# Mutating a nanobody against Corynebacterium Fic

The target was the cell filamentation protein Fic from Corynebacterium, or possibly one domain of it.

Target sequence: MSVEHLLLIAREFCRLYRVRIVSFAALAAAAGASTASVEGIPIYGTRQESAAALENVLRAVPALNAKNEEFAHFCAQVYLSVTEVM

Starting nanobody, numbered sequentially: QVQLVESGGALVQPGGSLRLSCAASGFPPTIFAMRWYRQAPGKEREWVAGMNLILGLTSYEDSVKGRFTISRDDARNTVYLQMNSLKPEDTAVYYCNVRTNGDYWGQGTQVTVSS

Computed backbone of the complex, before any changes:
Amino acid sequence: MSVEHLLLIAREFCRLYRVRIVSFAALAAAAGASTASVEGIPIYGTRQESAAALENVLRAVPALNAKNEEFAHFCAQVYLSVTEVM
Amino acid sequence: QVQLVESGGALVQPGGSLRLSCAASGFPPTIFAMRWYRQAPGKEREWVAGMNLILGLTSYEDSVKGRFTISRDDARNTVYLQMNSLKPEDTAVYYCNVRTNGDYWGQGTQVTVSS
Repeated sequence: MSVEHLLLIAREFCRLYRVRIVSFAALAAAAGASTASVEGIPIYGTRQESAAALENVLRAVPALNAKNEEFAHFCAQVYLSVTEVM
Repeated sequence: QVQLVESGGALVQPGGSLRLSCAASGFPPTIFAMRWYRQAPGKEREWVAGMNLILGLTSYEDSVKGRFTISRDDARNTVYLQMNSLKPEDTAVYYCNVRTNGDYWGQGTQVTVSS
């Protein structure tokens, strides 16, 4: 998940649930965790593991003024839904 | 309660254009994707195009790339399929689909490409 995509998701969530982004650093950290690698080797082998990493960071490091639990779950669902276009 | 309504199907000549609409109602506000499928007589329903409504990402089946364009309105509850350079093999019933806690389908709209 790129930071740019996560920002789009955050903007939509904020519009729907009338909350605000209070930490762009938290968004960047969560996006980075979802694509994490060690010496060029991805840490997570599945989309489900990457989605869980994204969700866990967003729960631990709040990006919004409220509803961060719901936001973390929403981001994971959107991440996994990318293949649902088919 | 939950409803998908397709419209815009018609009879057109080869090389012609049509725009299909898919309107969704009764869904939760977080519909993530809307898809177009088609089914020709005697064939299985096949995926044509889809759009992730949150990320704006689109994907197309190879035979329609460059001819079909999926788009949405600003309200995010209607998706369009612009079909250009239509061929007789595009003749089918076109369905829209939403997947949330299950698959939801419209009733379909008939597209016929024939001289």

All structures and outcomes below were computed with a structural model, so they are plausible predictions that remain unverified.

## Mutant 1: N101D and G102T

Neither Asn101 nor Gly102, in the binder's CDR3, had a steady contact with the target. Replacing them with aspartate and threonine decreased predicted affinity. The mutant could not be placed reliably on the target, and the original contacts offered no explanation.

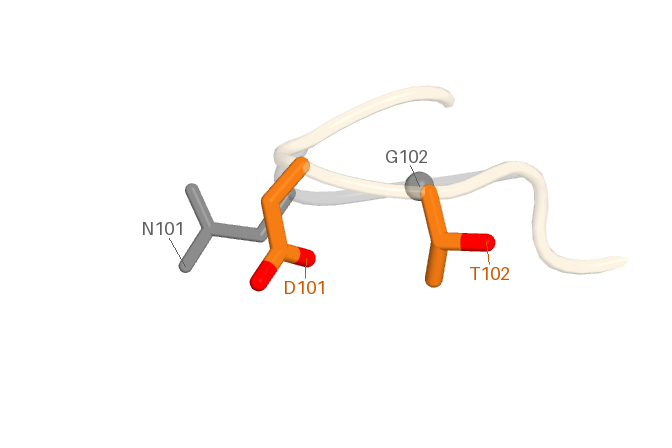
N101D and G102T overlaid on the parent's pose, with old side chains gray, new ones orange and no target residue (otherwise blue) close enough to draw. The close-ups each come from a single predicted structure, whose polar contacts are dashed; only those that persist from model to model count as bonds in the text.

## Mutant 2: N52S

Asn52 in CDR2 formed a hydrogen bond with target Ser81. Shortening it to serine was predicted to weaken binding, and left the binding mode uncertain. Serine can also form hydrogen bonds, but it may have lacked the reach to keep this one.

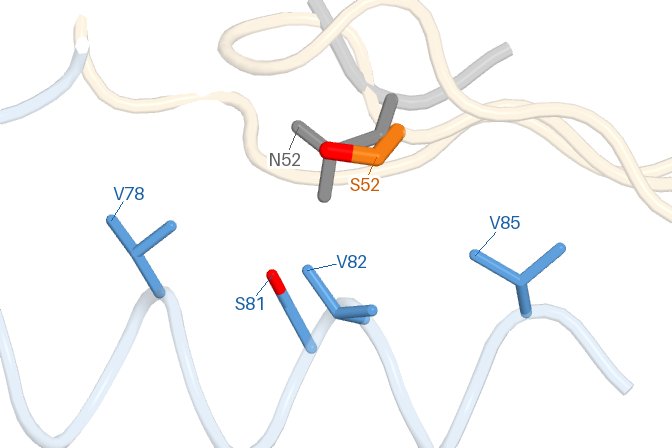
N52S with target Val78, Ser81, Val82 and Val85.

## Mutant 3: G50E

Glutamate replaced CDR2's Gly50, which only grazed target Val85. Predicted affinity decreased, and no dependable pose emerged. A long, charged side chain may have been hard to accommodate beside a hydrophobic valine.

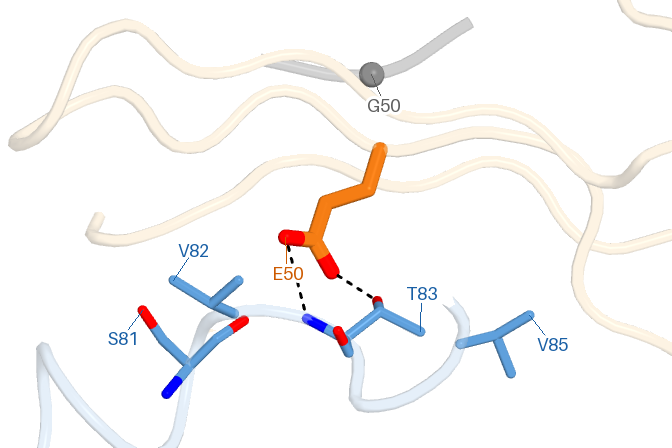
G50E with target Ser81, Val82, Thr83 and Val85.

## Mutant 4: F32L and N101D

The binder's Phe32, in CDR1, lay against target Phe74, Gln77, Val78 and Ser81, while its Asn101 had no regular partner. Together, F32L and N101D were predicted to weaken binding. Leucine is hydrophobic like phenylalanine, though smaller, and without a trustworthy structure the loss could not be assigned to either mutation.

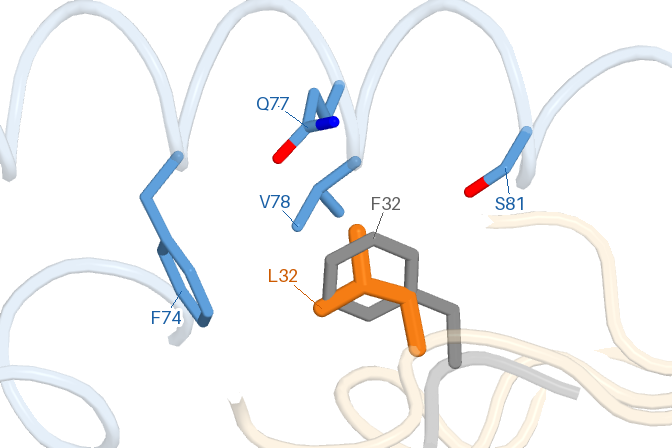
F32L with target Phe74, Gln77, Val78 and Ser81.

## Mutant 5: A33Y and R35L

In CDR1, Ala33 lightly touched target Glu84 and Val85. Nearby Arg35 packed against both, formed a salt bridge with Glu84, and hydrogen-bonded to the target backbone at Glu84 and Met86. With A33Y and R35L, predicted affinity decreased sharply.

The complex was not modelled convincingly. Leucine can supply neither arginine's charge nor its side-chain hydrogen bonds, which probably mattered, although the bulky tyrosine may also have crowded the interface.

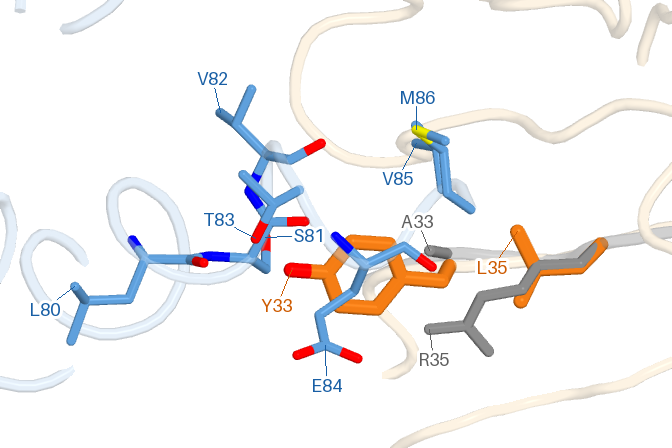
A33Y and R35L overlaid on the parent's pose, with target residues Leu80 through Met86.

## Mutant 6: F32L and D103N

F32L again changed the binder side chain resting on target Phe74, Gln77, Val78 and Ser81, while D103N neutralized a CDR3 aspartate with no lasting target contact. The result was a decrease in predicted affinity. No clear pose was available to help separate the two effects.

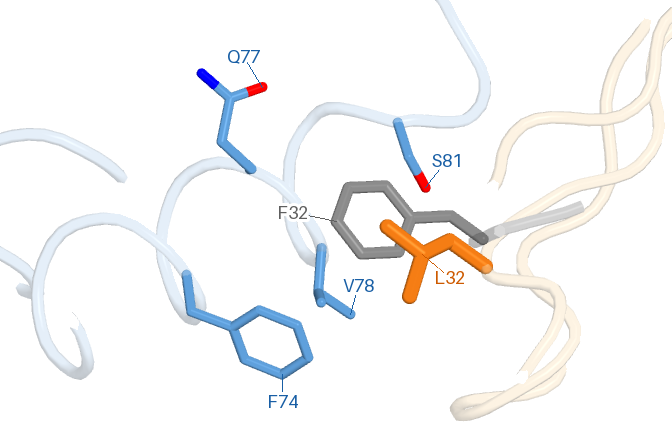
F32L beside target Phe74, Gln77, Val78 and Ser81.

## Mutant 7: R35V and G50L

Hydrophobic residues replaced the binder's Arg35, the salt-bridge partner of target Glu84, and its Gly50, which skimmed target Val85. The pair was predicted to weaken binding, and the nanobody's placement was uncertain. Any added hydrophobic contact apparently failed to make up for arginine's polar interactions, or the leucine itself fitted poorly.

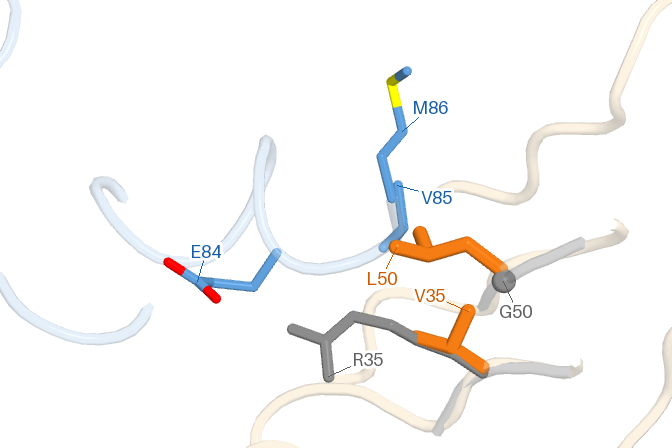
R35V and G50L overlaid on the parent's pose, with target Glu84, Val85 and Met86.

## Mutant 8: N52L and R99K

The binder's Asn52 hydrogen-bonded to target Ser81, and Arg99 in CDR3 made a second salt bridge to target Glu84. Changing them to leucine and lysine caused a large decrease in predicted affinity, with no reliable pose. Leucine has no polar side-chain group, while lysine keeps the charge but offers fewer hydrogen-bonding options than arginine. Either could have contributed.

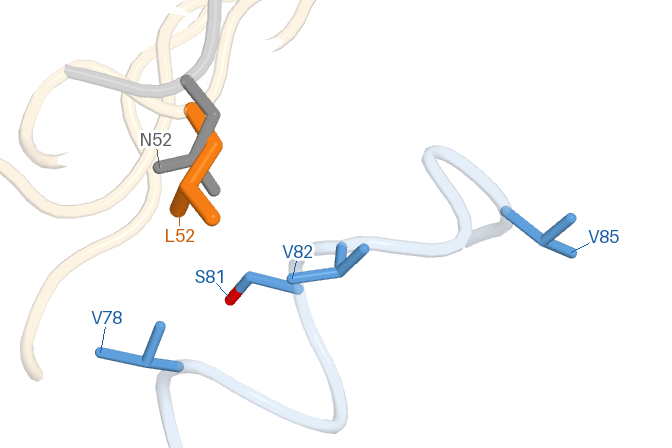
N52L with target Val78, Ser81, Val82 and Val85.

## Mutant 9: N52L and I54F

This mutant replaced binder Asn52, the partner of target Ser81, and enlarged CDR2's Ile54, which sat against target Ile9, Glu12 and Val78. It was predicted to weaken binding greatly. The geometry was unresolved, but the aromatic ring may have been too large for its site, compounding the loss of a hydrogen bond.

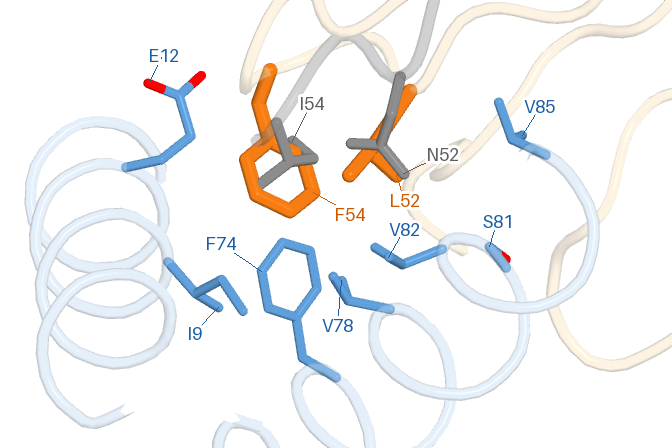
N52L and I54F with target residues including Ile9, Glu12, Val78 and Ser81.

## Mutant 10: T30V and N52R

Valine replaced CDR1's Thr30, which contacted target Phe74, and arginine replaced binder Asn52 opposite target Ser81. Predicted affinity decreased steeply, and no credible pose was found. A long, charged residue at position 52 was a plausible cause, given the earlier losses there, but this pair did not isolate it.

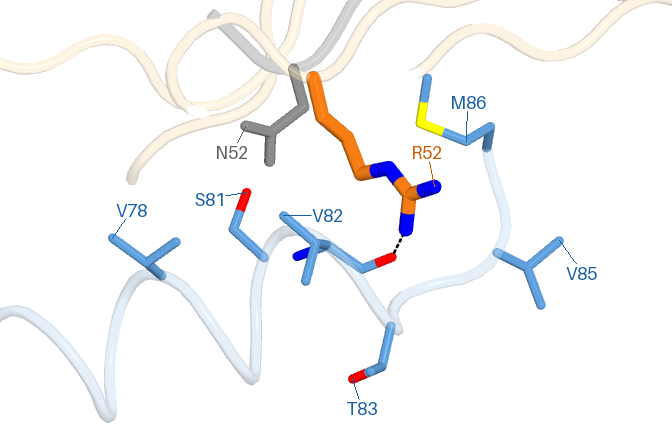
N52R with target residues including Ser81, Val82 and Val85.

## Mutant 11: N52G and L57S

Two CDR2 residues were trimmed: Asn52, hydrogen-bonded to target Ser81, and Leu57, which brushed target His5, Val82 and Val85. The mutations were predicted to weaken binding. The pose was doubtful, but glycine could not keep the side-chain hydrogen bond and may have loosened the loop, while serine offered less hydrophobic surface.

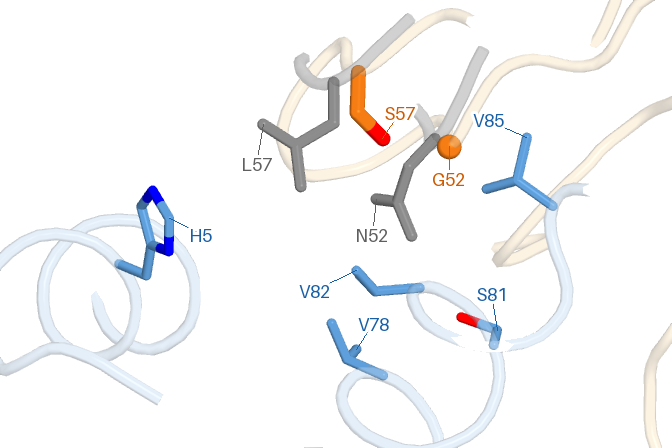
N52G and L57S with target His5, Val78, Ser81, Val82 and Val85.

## Mutant 12: T30V

The parent sequence was still the starting nanobody, with its Thr30 against target Phe74. On its own, T30V increased predicted affinity, and this mutant became the parent sequence.

Val30 kept the contact, and binder Ile54 now reached target Phe74 as well. Valine has nearly threonine's shape, with a methyl in place of the hydroxyl, which probably suited the aromatic surface better. The result also pointed to N52R as the harmful mutation in mutant 10.

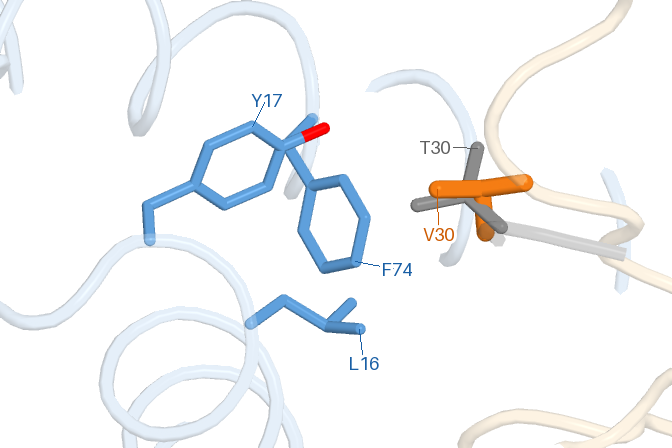
T30V with target Leu16, Tyr17 and Phe74.

## Mutant 13: N101D and D103N

These mutations moved a negative charge along CDR3 from position 103 to 101, neither of which had been in steady contact with the target. They were predicted to strengthen binding, and both joined T30V in the parent sequence.

Binder Asp101 formed a hydrogen bond with target His73, while Asn103 remained without a stable partner. Elsewhere in the binder, Arg99 gained a hydrogen bond to target Gln77, Asn52 packed against target Val82, and Arg35 switched a hydrogen bond from the backbone of target Glu84 to that of Ser81. Framework Trp47 lost its hydrogen bond to the backbone of target Val85 and its contact with Met86.

The new CDR3 bonds may have outweighed those losses. Each mutation had earlier appeared in an unfavorable pair, so context seemed to matter, and neither could take sole credit.

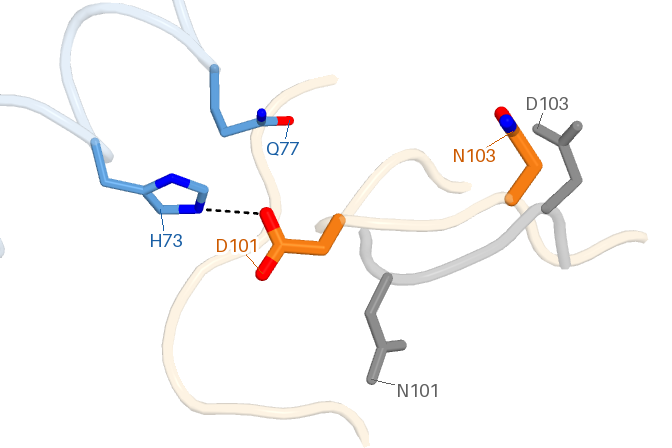
N101D and D103N with target His73 and Gln77, the earlier binder overlaid on the new pose.

## Mutant 14: V30S

Serine replaced the binder's Val30, which leaned on target Phe74. A large decrease in predicted affinity followed, and the binding mode became uncertain. Valine had now outperformed both threonine and serine, suggesting that this site rewarded nonpolar surface over a hydroxyl.

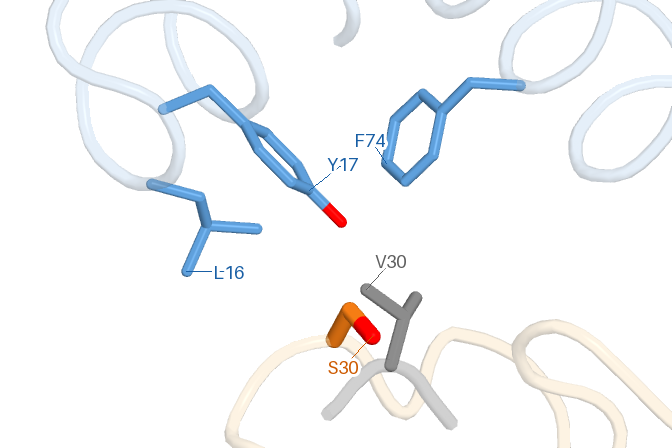
V30S with target Leu16, Tyr17 and Phe74.

## Mutant 15: L55I

Leu55 in CDR2 nestled against target His5, Leu8, Ile9 and Val78. Exchanging it for its isomer, isoleucine, was predicted to weaken binding substantially.

Ile55 kept the first three contacts but touched target Val82 instead of Val78. Binder Arg35 also lost its hydrogen bond to the backbone of target Ser81 and its packing against Val85. Isoleucine branches closer to the backbone, and that difference in shape may have shifted the nanobody enough to disturb other contacts.

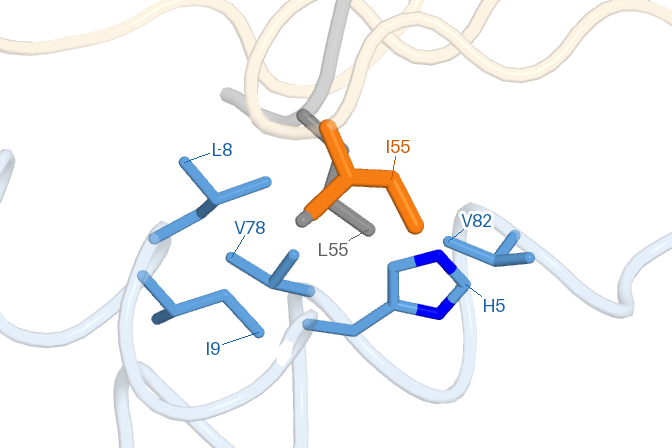
L55I with target His5, Leu8, Ile9, Val78 and Val82.

## Mutant 16: P29S and F32L

In CDR1 of the parent sequence, Pro29 had no persistent target contact, and Phe32 now touched target Phe74, Gln77 and Val78. Predicted affinity increased with P29S and F32L, and both were carried forward.

Leu32 held those three contacts and added target Ser81, while Ser29 made no steady contact. F32L had been part of two unfavorable pairs, so removing the proline may have let the loop settle around the smaller side chain. The mutations already adopted could also have made the difference.

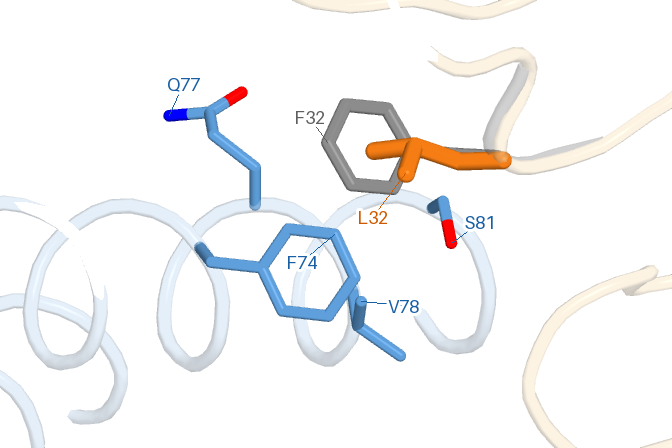
F32L against target Phe74, Gln77, Val78 and Ser81.

## Mutant 17: R35I

Binder Arg35 formed a salt bridge with target Glu84, packed against Glu84 and Val85, and hydrogen-bonded to the backbone of Ser81. Isoleucine in its place was predicted to weaken binding severely.

Ile35 retained only the contact with target Val85. The binder's Leu32 lost target Val78 and its Arg99 lost the hydrogen bond to target Gln77, although binder Ser59 picked up target Val85 and Met86. This single mutation supported what mutants 5 and 7 had suggested: hydrophobic packing was probably no substitute for arginine's reach, charge and hydrogen bonds.

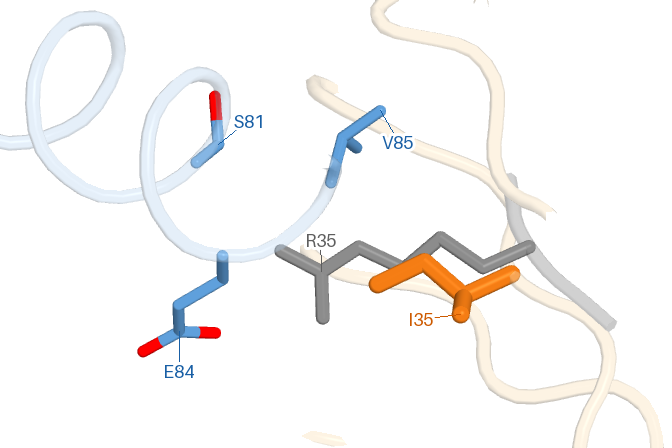
R35I with target Ser81, Glu84 and Val85.

## Mutant 18: G102T

Gly102 in CDR3 had no consistent contact with the target. Changing it to threonine left predicted affinity essentially unchanged, and the parent sequence was retained. Thr102 found no steady partner either, which probably explained why the added bulk mattered so little.

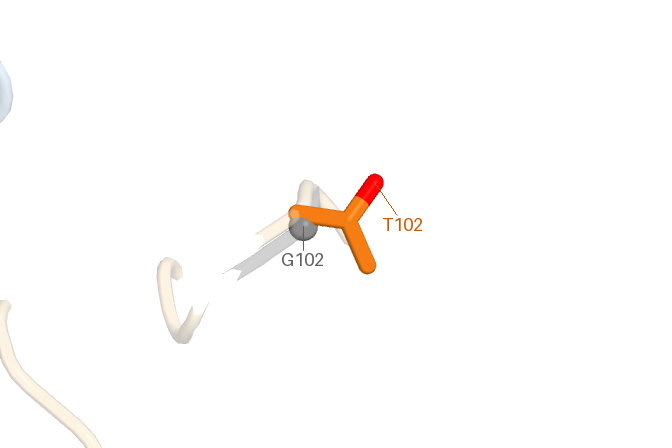
G102T, with no target residue near enough to be drawn.

## Mutant 19: L57A

By this point, CDR2's Leu57 made only a glancing contact with target His5. Cutting it back to alanine decreased predicted affinity, so leucine stayed. Ala57 had no stable target contact. So faint an interaction hardly explained the loss, and leucine may also have helped support the loop.

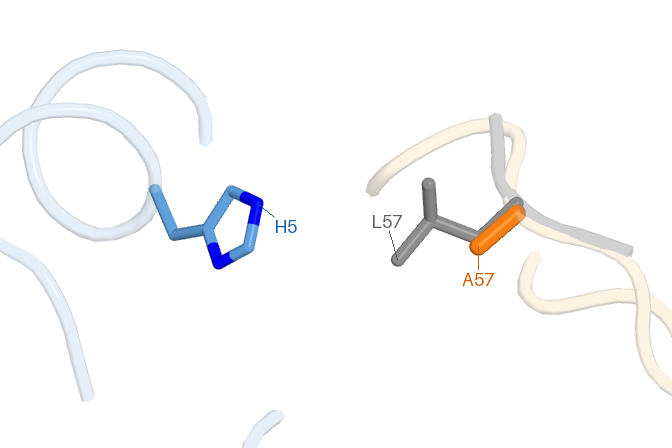
L57A with target His5.

## The final design

The best design was mutant 16, carrying P29S, T30V, F32L, N101D and D103N. Its predicted affinity was far higher than that of the starting nanobody, and its interface was modelled with confidence.

Final sequence: QVQLVESGGALVQPGGSLRLSCAASGFPSVILAMRWYRQAPGKEREWVAGMNLILGLTSYEDSVKGRFTISRDDARNTVYLQMNSLKPEDTAVYYCNVRTDGNYWGQGTQVTVSS

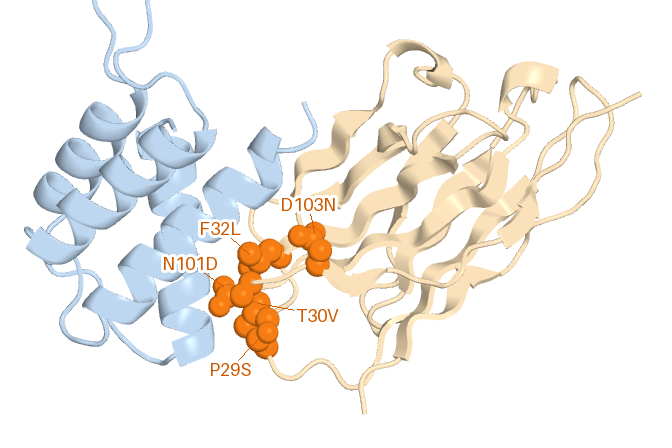
The final complex, with the target pale blue, the binder pale orange and side chains that differ from the start as orange spheres.

## What the predictions favored against this target

The predictions favored aliphatic side chains of the right shape against the target's helices. In the final binder, Leu32 covered target Phe74, Gln77, Val78 and Ser81. Binder Ile54 met target Ile9, Glu12, Phe74 and Val78, and binder Leu55 met target His5, Leu8, Ile9 and Val78. Valine was preferred at binder position 30, where it touched target Phe74 in earlier models and Leu16 in the final one.

Specific polar contacts complemented this packing. The binder's Arg35 and Arg99 both formed salt bridges with target Glu84, and hydrogen-bonded to the target's Ser81 backbone and Gln77, respectively. Binder Asn52 supplied a compact amide for target Ser81, and every mutant that replaced it fared worse, though only N52S tested that alone. Binder Asp101, introduced together with Asn103, added a hydrogen bond to target His73.

The clearest things to avoid in the binder, according to the predictions, were a hydrophobic residue at position 35, serine at 30, isoleucine at 55 and the loss of Asn52. Shortening Leu57 and enlarging Gly50 were also disfavored, whereas position 102 accepted threonine without benefit.